Editing a nanobody against a Flavobacteriaceae DUF493 protein

The starting design is a 125-residue nanobody that sits against the strands and neighbouring loops of a DUF493 domain-containing protein from Flavobacteriaceae. Nothing here is measured in a lab: structures and effects alike are computed.

Target sequence: MKTEQELQEFYERLKNELLETTVFPTKYLYKFIIPNEDSKLVQLEEVFKGTDAKITIKDSSKAKYKGVSVEITLQNPDEVIAYYKAAGKVEGILSL

Starting nanobody: QVQLVESGGGSVQAGGSLRLSCAASGTTLSKHDLGWFRQAPGKEREGVAALYTPTGYTYYADSVKGRFTVSLDNAKNTVYLQMNSLKPEDTALYYCAAIDIDSGLIIFFDDIDYWGQGTQVTVSA

Predicted structure:
Amino acid sequence: MKTEQELQEFYERLKNELLETTVFPTKYLYKFIIPNEDSKLVQLEEVFKGTDAKITIKDSSKAKYKGVSVEITLQNPDEVIAYYKAAGKVEGILSL
Amino acid sequence: QVQLVESGGGSVQAGGSLRLSCAASGTTLSKHDLGWFRQAPGKEREGVAALYTPTGYTYYADSVKGRFTVSLDNAKNTVYLQMNSLKPEDTALYYCAAIDIDSGLIIFFDDIDYWGQGTQVTVSA
């Protein structure tokens, strides 16, 4: 389980890197791993509902997990972080 | 044309350490998900460690967790696997692998874009 401090350090580091390296608006690629449960996939998809997101789903080799790739056009680093936070509410999710 | 070249393998006694290197040409490794795989004689190839972009998340197989560390040196365009507290069961041919960040997920999926030739690690009791 990641601590709240570890999450804050990750968000701060990522925001700083984006400010230094990325021109917005940009296409951003999220990569998530979730347990292979329909309810968790629905929850994750709801995070991106109403957006231009392109979602690609693959099962792991033993079908215990789903890999979910989300390509989306984002306007600024705060939006990048906001979607990581929203997706993080899905129980058992791993952000890659 | 992307080429991955492993080095740093060799023979070591149990408890020892080795650092494997994987130097890349034809691409920038920081634009890829990166992994280390191994294959022992008579066994299937297995994922050992991965480094994901852009989060920097690292994955380790349970059998090596706490003993192995993956890292990337952007200046040298080289990914490393530091292997500590080596055991005879770590004996295998070790491969580095890269996948474009848009193509899939290393370790969980079979869609690997580039493989190295392998470097042998032998751990004697």
């Amino acid at each position: 389980m990641k601590t709240e401090q570890e999450l804050q350090e990750f968000y701060e580091r990522l925001k700083n890197e984006l400010l230094e390296t990325t021109v917005f608006p940009t296409k951003y690629l999220y990569k998530f791993i979730i347990p292979n449960e329909d309810s968790k996939l629905v929850q994750l998809e709801e995070v991106f509902k109403g957006t231009d997101a392109k979602i690609t789903i693959k099962d792991s080799s033993k079908a215990k997990y789903k890999g979910v790739s989300v390509e989306i056009t984002l306007q600024n680093p705060d939006e990048v972080i906001a979607y990581y936070k929203a997706a993080g509410k899905v129980e058992g999710i791993l952000s890659l | 044309q992307v080429q991955l070249v492993e080095s740093g393998g060799g023979s070591v006694q149990a408890g020892g350490s080795l650092r494997l290197s994987c130097a890349a040409s034809g691409t920038t490794l920081s634009k890829h998900d990166l992994g280390w795989f191994r294959q022992a004689p008579g066994k299937e190839r297995e994922g050992v460690a991965a480094l994901y972009t852009p989060t920097g998340y690292t994955y380790y197989a349970d059998s090596v967790k706490g003993r192995f560390t993956v890292s990337l040196d952007n200046a040298k365009n080289t990914v490393y696997l530091q292997m500590n507290s080596l055991k005879p069961e770590d004996t295998a041919l070790y491969y580095c692998a890269a996948i474009d960040i848009d193509s899939g997920l290393i370790i969980f999926f079979d869609d690997i874009d580039y493989w190295g030739q392998g470097t042998q690690v032998t751990v004697s009791a």

Numbering is sequential along each chain. In CDR1, Asp33 forms a salt bridge with target Lys31. In CDR2, Tyr52, Thr55 and Tyr57 gather around target Leu96. In CDR3, Leu105 and Phe108 rest on target Ile33, while Phe109 and Asp111 meet target Lys58. Every edit is to the nanobody, and each variant is compared with the parent, the best design so far.

What happens with leucine in place of Asp33 and serine in place of Asp111? Prediction: binding weakens. The aspartates pair with target Lys31 and Lys58, respectively, and the variant has no reliable placement. Lost charge pairing is a plausible cause, though the two edits cannot be separated.

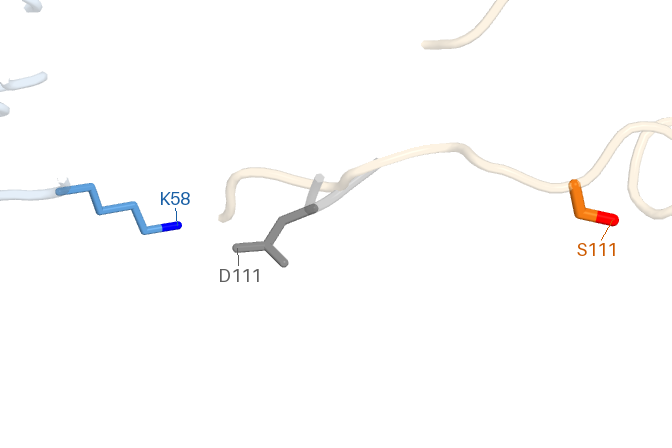
Serine in place of Asp111 near target Lys58, overlaid on the parent's pose, with the old side chain gray, the new one orange and target residues blue. Each close-up shows one of several predicted models, with close polar atoms joined by dashes; only those that persist from model to model count as bonds in the text.

How about tyrosine in place of Asp33 and tryptophan in place of Thr55? Prediction: the pair weakens binding. The salt bridge to target Lys31 loses its acid, and a bulky ring replaces a small residue against target Phe10 and Leu96. Either could hurt, and the resulting pose is uncertain.

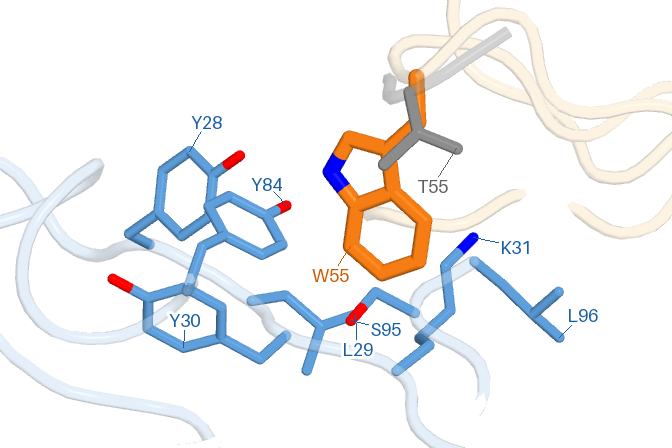
Tryptophan in place of Thr55, overlaid on the parent's pose, with target residues including Tyr28, Tyr84 and Leu96.

What does asparagine in place of Tyr52 do? Prediction: weaker binding. The tyrosine lies against target Leu96, and a short amide probably covers that hydrophobic side chain poorly. No dependable pose emerges.

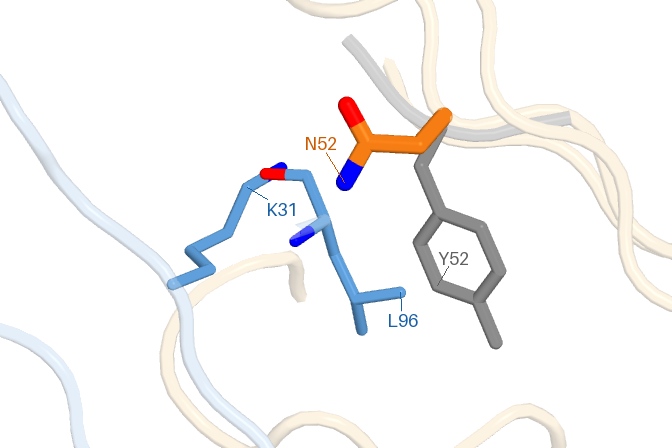
Asparagine in place of Tyr52, overlaid on the parent's pose, with target Lys31 and Leu96.

And histidine in place of Tyr57? Prediction: this edit weakens binding. Tyr57 contacts target Leu94 and Leu96, which may suit a smaller, more polar ring less well. The variant's own contacts are unresolved.

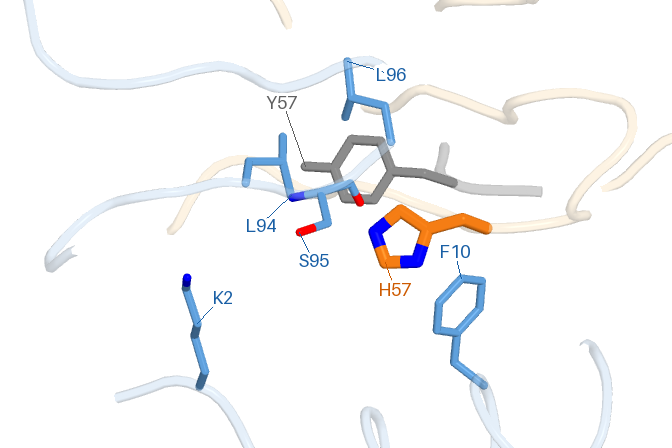
Histidine in place of Tyr57, with target Lys2, Leu94 and Leu96.

What comes of arginine in place of Tyr52 and tyrosine in place of Phe109? Prediction: binding is weakened. One edit puts a charge where a ring met target Leu96, and the other adds a hydroxyl to the ring against target Lys58 and Asp59. With the pose in doubt, neither can be singled out.

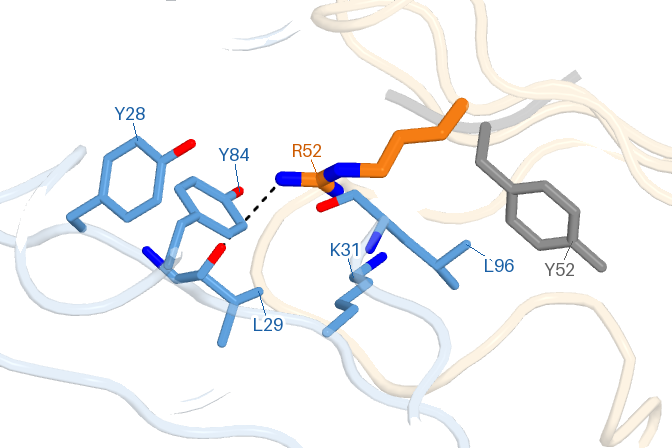
Arginine in place of Tyr52, with target residues including Leu29, Lys31 and Leu96.

What about leucine in place of Pro54? Prediction: binding strengthens. Proline only grazes target Tyr28, whereas leucine reaches target Phe10 and makes a backbone hydrogen bond to target Arg13. Nanobody Thr55 and Ile101 gain backbone hydrogen bonds to target Lys2 and Lys31, respectively. A longer hydrophobic side chain and a backbone freed from proline's ring may both help. This variant becomes the parent.

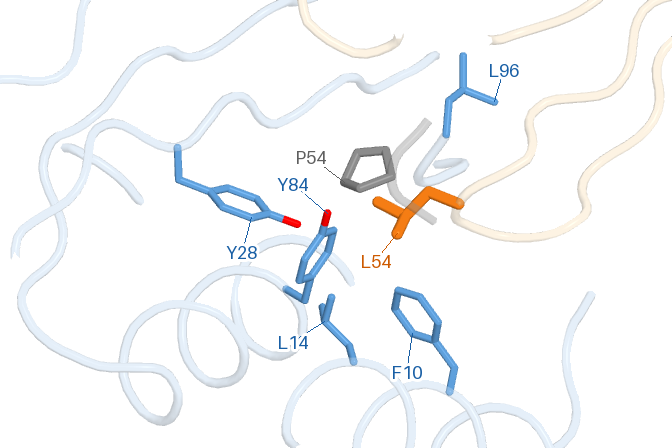
Leucine in place of Pro54, with target residues including Phe10, Leu14 and Tyr28.

How does the design fare with valine in place of Thr55 and aspartate in place of Ser103? Prediction: it binds more weakly. Thr55 hydrogen-bonds to the backbone of target Ser95, and valine lacks its hydroxyl. Ser103, which only brushes target Leu29, acquires a charge. The variant cannot be placed reliably, and either edit could be responsible.

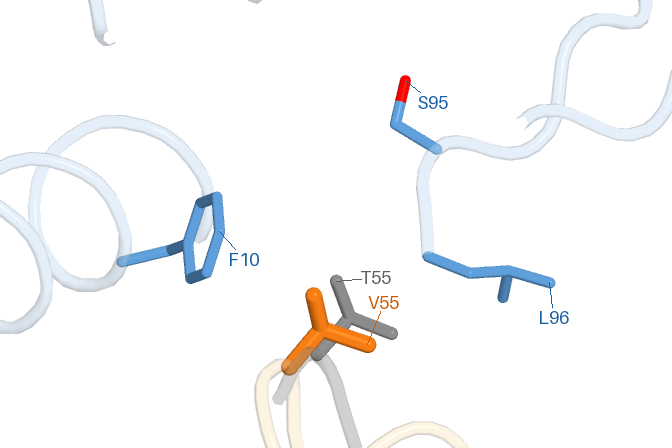
Valine in place of Thr55, with target Phe10, Ser95 and Leu96.

What does asparagine in place of Tyr52 do in this parent? Prediction: it weakens binding greatly. The ring against target Leu96 is again removed and the pose is again uncertain, suggesting that Leu54 cannot make up for it.

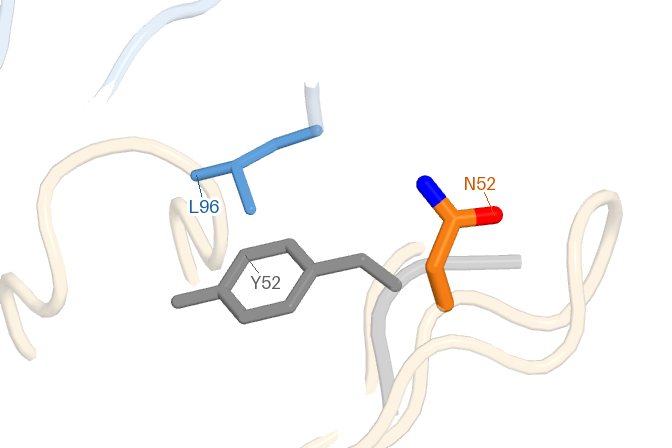
Asparagine in place of Tyr52, overlaid on the parent's pose, with target Leu96.

What follows from serine in place of Thr55 and alanine in place of Gly104? Prediction: binding strengthens greatly. The pose shifts. Ser55 keeps the backbone hydrogen bond to target Lys2 and the contact with target Leu96, but leaves target Phe10 and Ser95. Position 104 moves its backbone hydrogen bond from target Lys31 to Ser69, while nanobody Ser103 and Leu105 gain such bonds to Lys31. CDR3 may sit better along the target's strands, but the credit belongs to the pair. Both edits enter the parent.

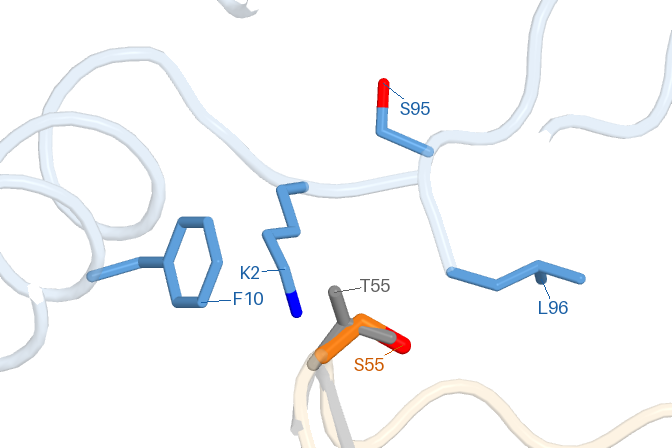
Serine in place of Thr55, with target Lys2, Phe10, Ser95 and Leu96.

What about leucine in place of Phe108 and methionine in place of Phe109? Prediction: much weaker binding. Phe108 scarcely meets target Ser60, but Phe109 now lies across target Ile33, Lys58, Tyr65, Lys66 and Gly67. Losing that broad, flat contact is the likelier cause, although the edits come together and yield no trustworthy pose.

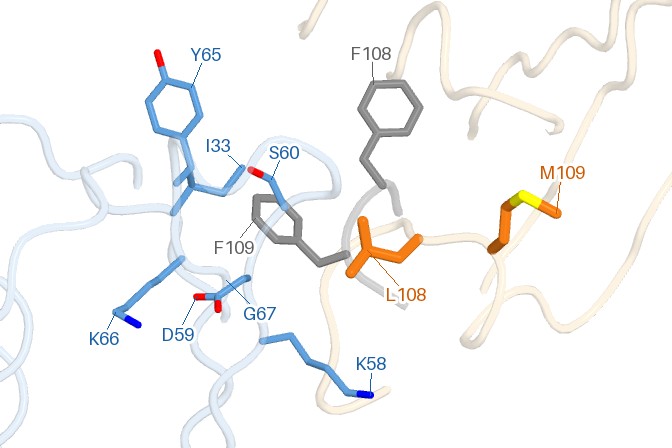
Methionine in place of Phe109 and leucine in place of Phe108, overlaid on the parent's pose, with target residues including Ile33, Lys58 and Tyr65.

And leucine in place of Tyr57 with histidine in place of Ile101? Prediction: binding is about unchanged. Leu57 keeps the contact with target Leu94 and adds target Lys2, while position 101 stays marginal to target Leu29 and Lys31. The nanobody's Asp33 salt bridge disappears as Ile107 gains contact with target Gly67 and Val68, so gains and losses may cancel. The parent stays.

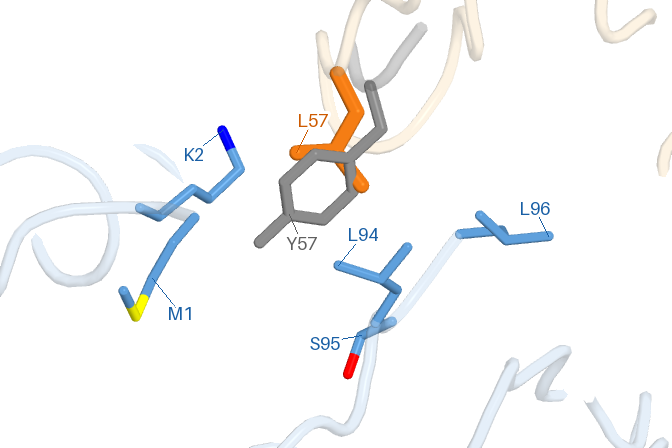
Leucine in place of Tyr57, with target residues including Lys2, Leu94 and Leu96.

What does lysine in place of Leu105 do? Prediction: the edit strengthens binding. Both residues make a backbone hydrogen bond to target Lys31, so the contacts do not explain the gain. Lys105 is carried forward.

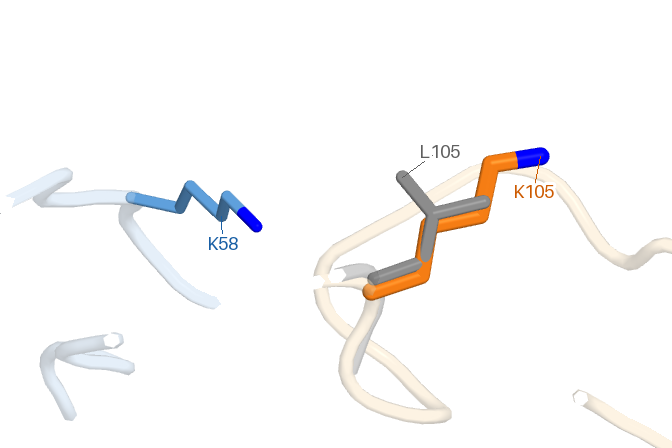
Lysine in place of Leu105, with target Lys58.

How about histidine in place of Tyr57 and valine in place of Ile106? Prediction: together they weaken binding. His57 adds target Lys2 and Leu96 to its Leu94 contact. Ile106 rests on target Lys31 and Gly67, but the shorter valine only skims Lys31. The pose shifts, and nanobody Ala104 and Lys105 lose backbone hydrogen bonds to target Lys58 and Lys31, respectively. CDR3 may be less well seated, though neither edit is isolated here.

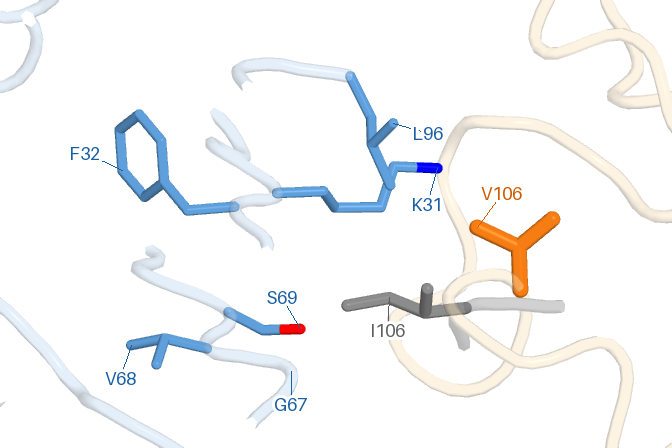
Valine in place of Ile106, with target residues including Lys31, Gly67 and Val68.

What happens with arginine in place of Tyr52 alone? Prediction: binding weakens sharply. Arginine still touches target Leu96 and adds a hydrogen bond to the backbone of target Leu29, but brings its positive charge close to target Lys31. Nanobody Leu54 also loses target Phe10. Repulsion may contribute, and the asparagine results suggest that the ring itself matters too.

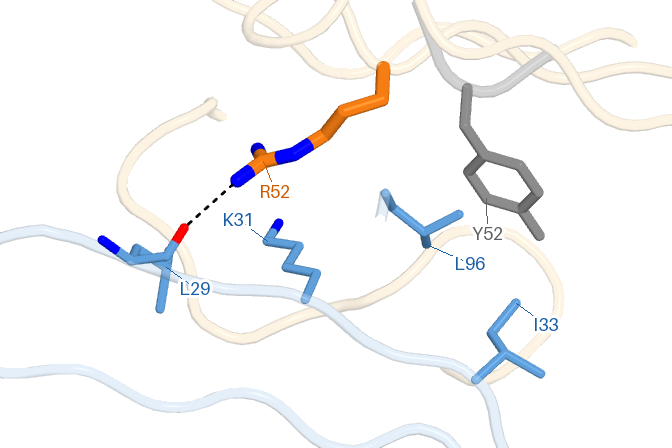
Arginine in place of Tyr52, with target Leu29, Lys31, Ile33 and Leu96.

What comes of glutamate in place of Leu54 and asparagine in place of Ser55? Prediction: binding becomes far weaker. A charge replaces the hydrophobic contact with target Phe10, and a larger polar group replaces the serine beside target Lys2 and Leu96. Either might fit poorly, and no reliable pose settles the matter.

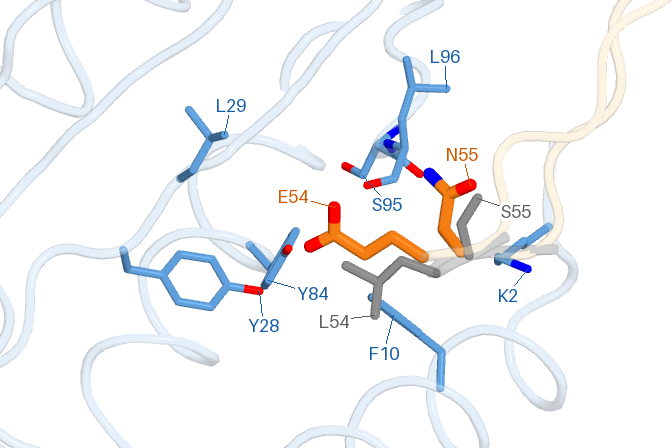
Asparagine in place of Ser55 and glutamate in place of Leu54, overlaid on the parent's pose, with target residues including Lys2, Phe10 and Leu96.

What does aspartate in place of Ser103 do by itself? Prediction: it greatly weakens binding. The backbone hydrogen bond to target Lys31 survives, but no salt bridge joins it. The pose shifts, costing the nanobody its Asp33 salt bridge and backbone hydrogen bonds from Ala104 and Lys105, despite a new one from Ile106. The acid seems to unsettle the loop, which may also bear on its earlier pairing with Val55.

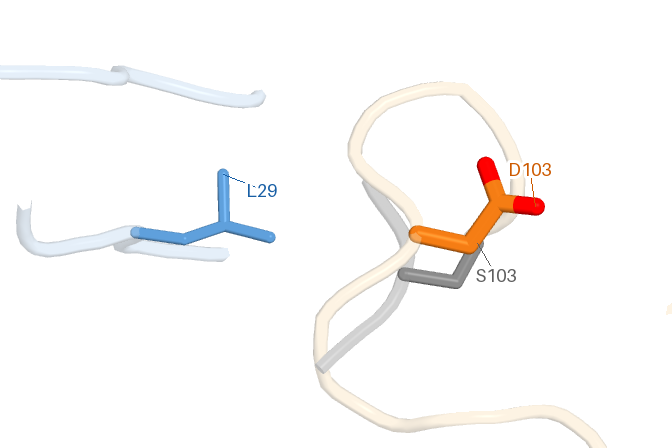
Aspartate in place of Ser103, with target Leu29.

The best design overall carries Leu54, Ser55, Ala104 and Lys105. Its interface is modelled with confidence, and it is predicted to bind far more strongly than the starting design.

Final nanobody: QVQLVESGGGSVQAGGSLRLSCAASGTTLSKHDLGWFRQAPGKEREGVAALYTLSGYTYYADSVKGRFTVSLDNAKNTVYLQMNSLKPEDTALYYCAAIDIDSAKIIFFDDIDYWGQGTQVTVSA

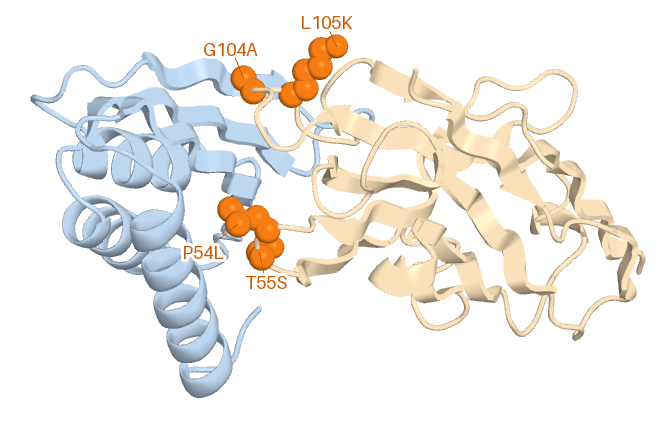
The whole final complex, with the target pale blue, the nanobody pale orange and the side chains that differ from the start as orange spheres.

For this target, the predictions favor a hydrophobic CDR2 face: tyrosine at 52 against target Leu96, leucine at 54 against target Phe10, and tyrosine, or possibly leucine, at 57 against target Leu94. They favor small residues at 55 and 104, serine and alanine as a pair.

In CDR3, they favor backbone hydrogen bonds from positions 101, 103 and 105 to target Lys31, with serine at 103 and lysine at 105. Ile106 and the broad ring of Phe109 cover the neighbouring surface, though neither is tested alone. Asp33 and Asp110 pair with target Lys31 and Lys58, but one variant loses the Asp33 bridge with little predicted change in binding. The clearest things to avoid are asparagine or arginine at 52, histidine at 57 and aspartate at 103.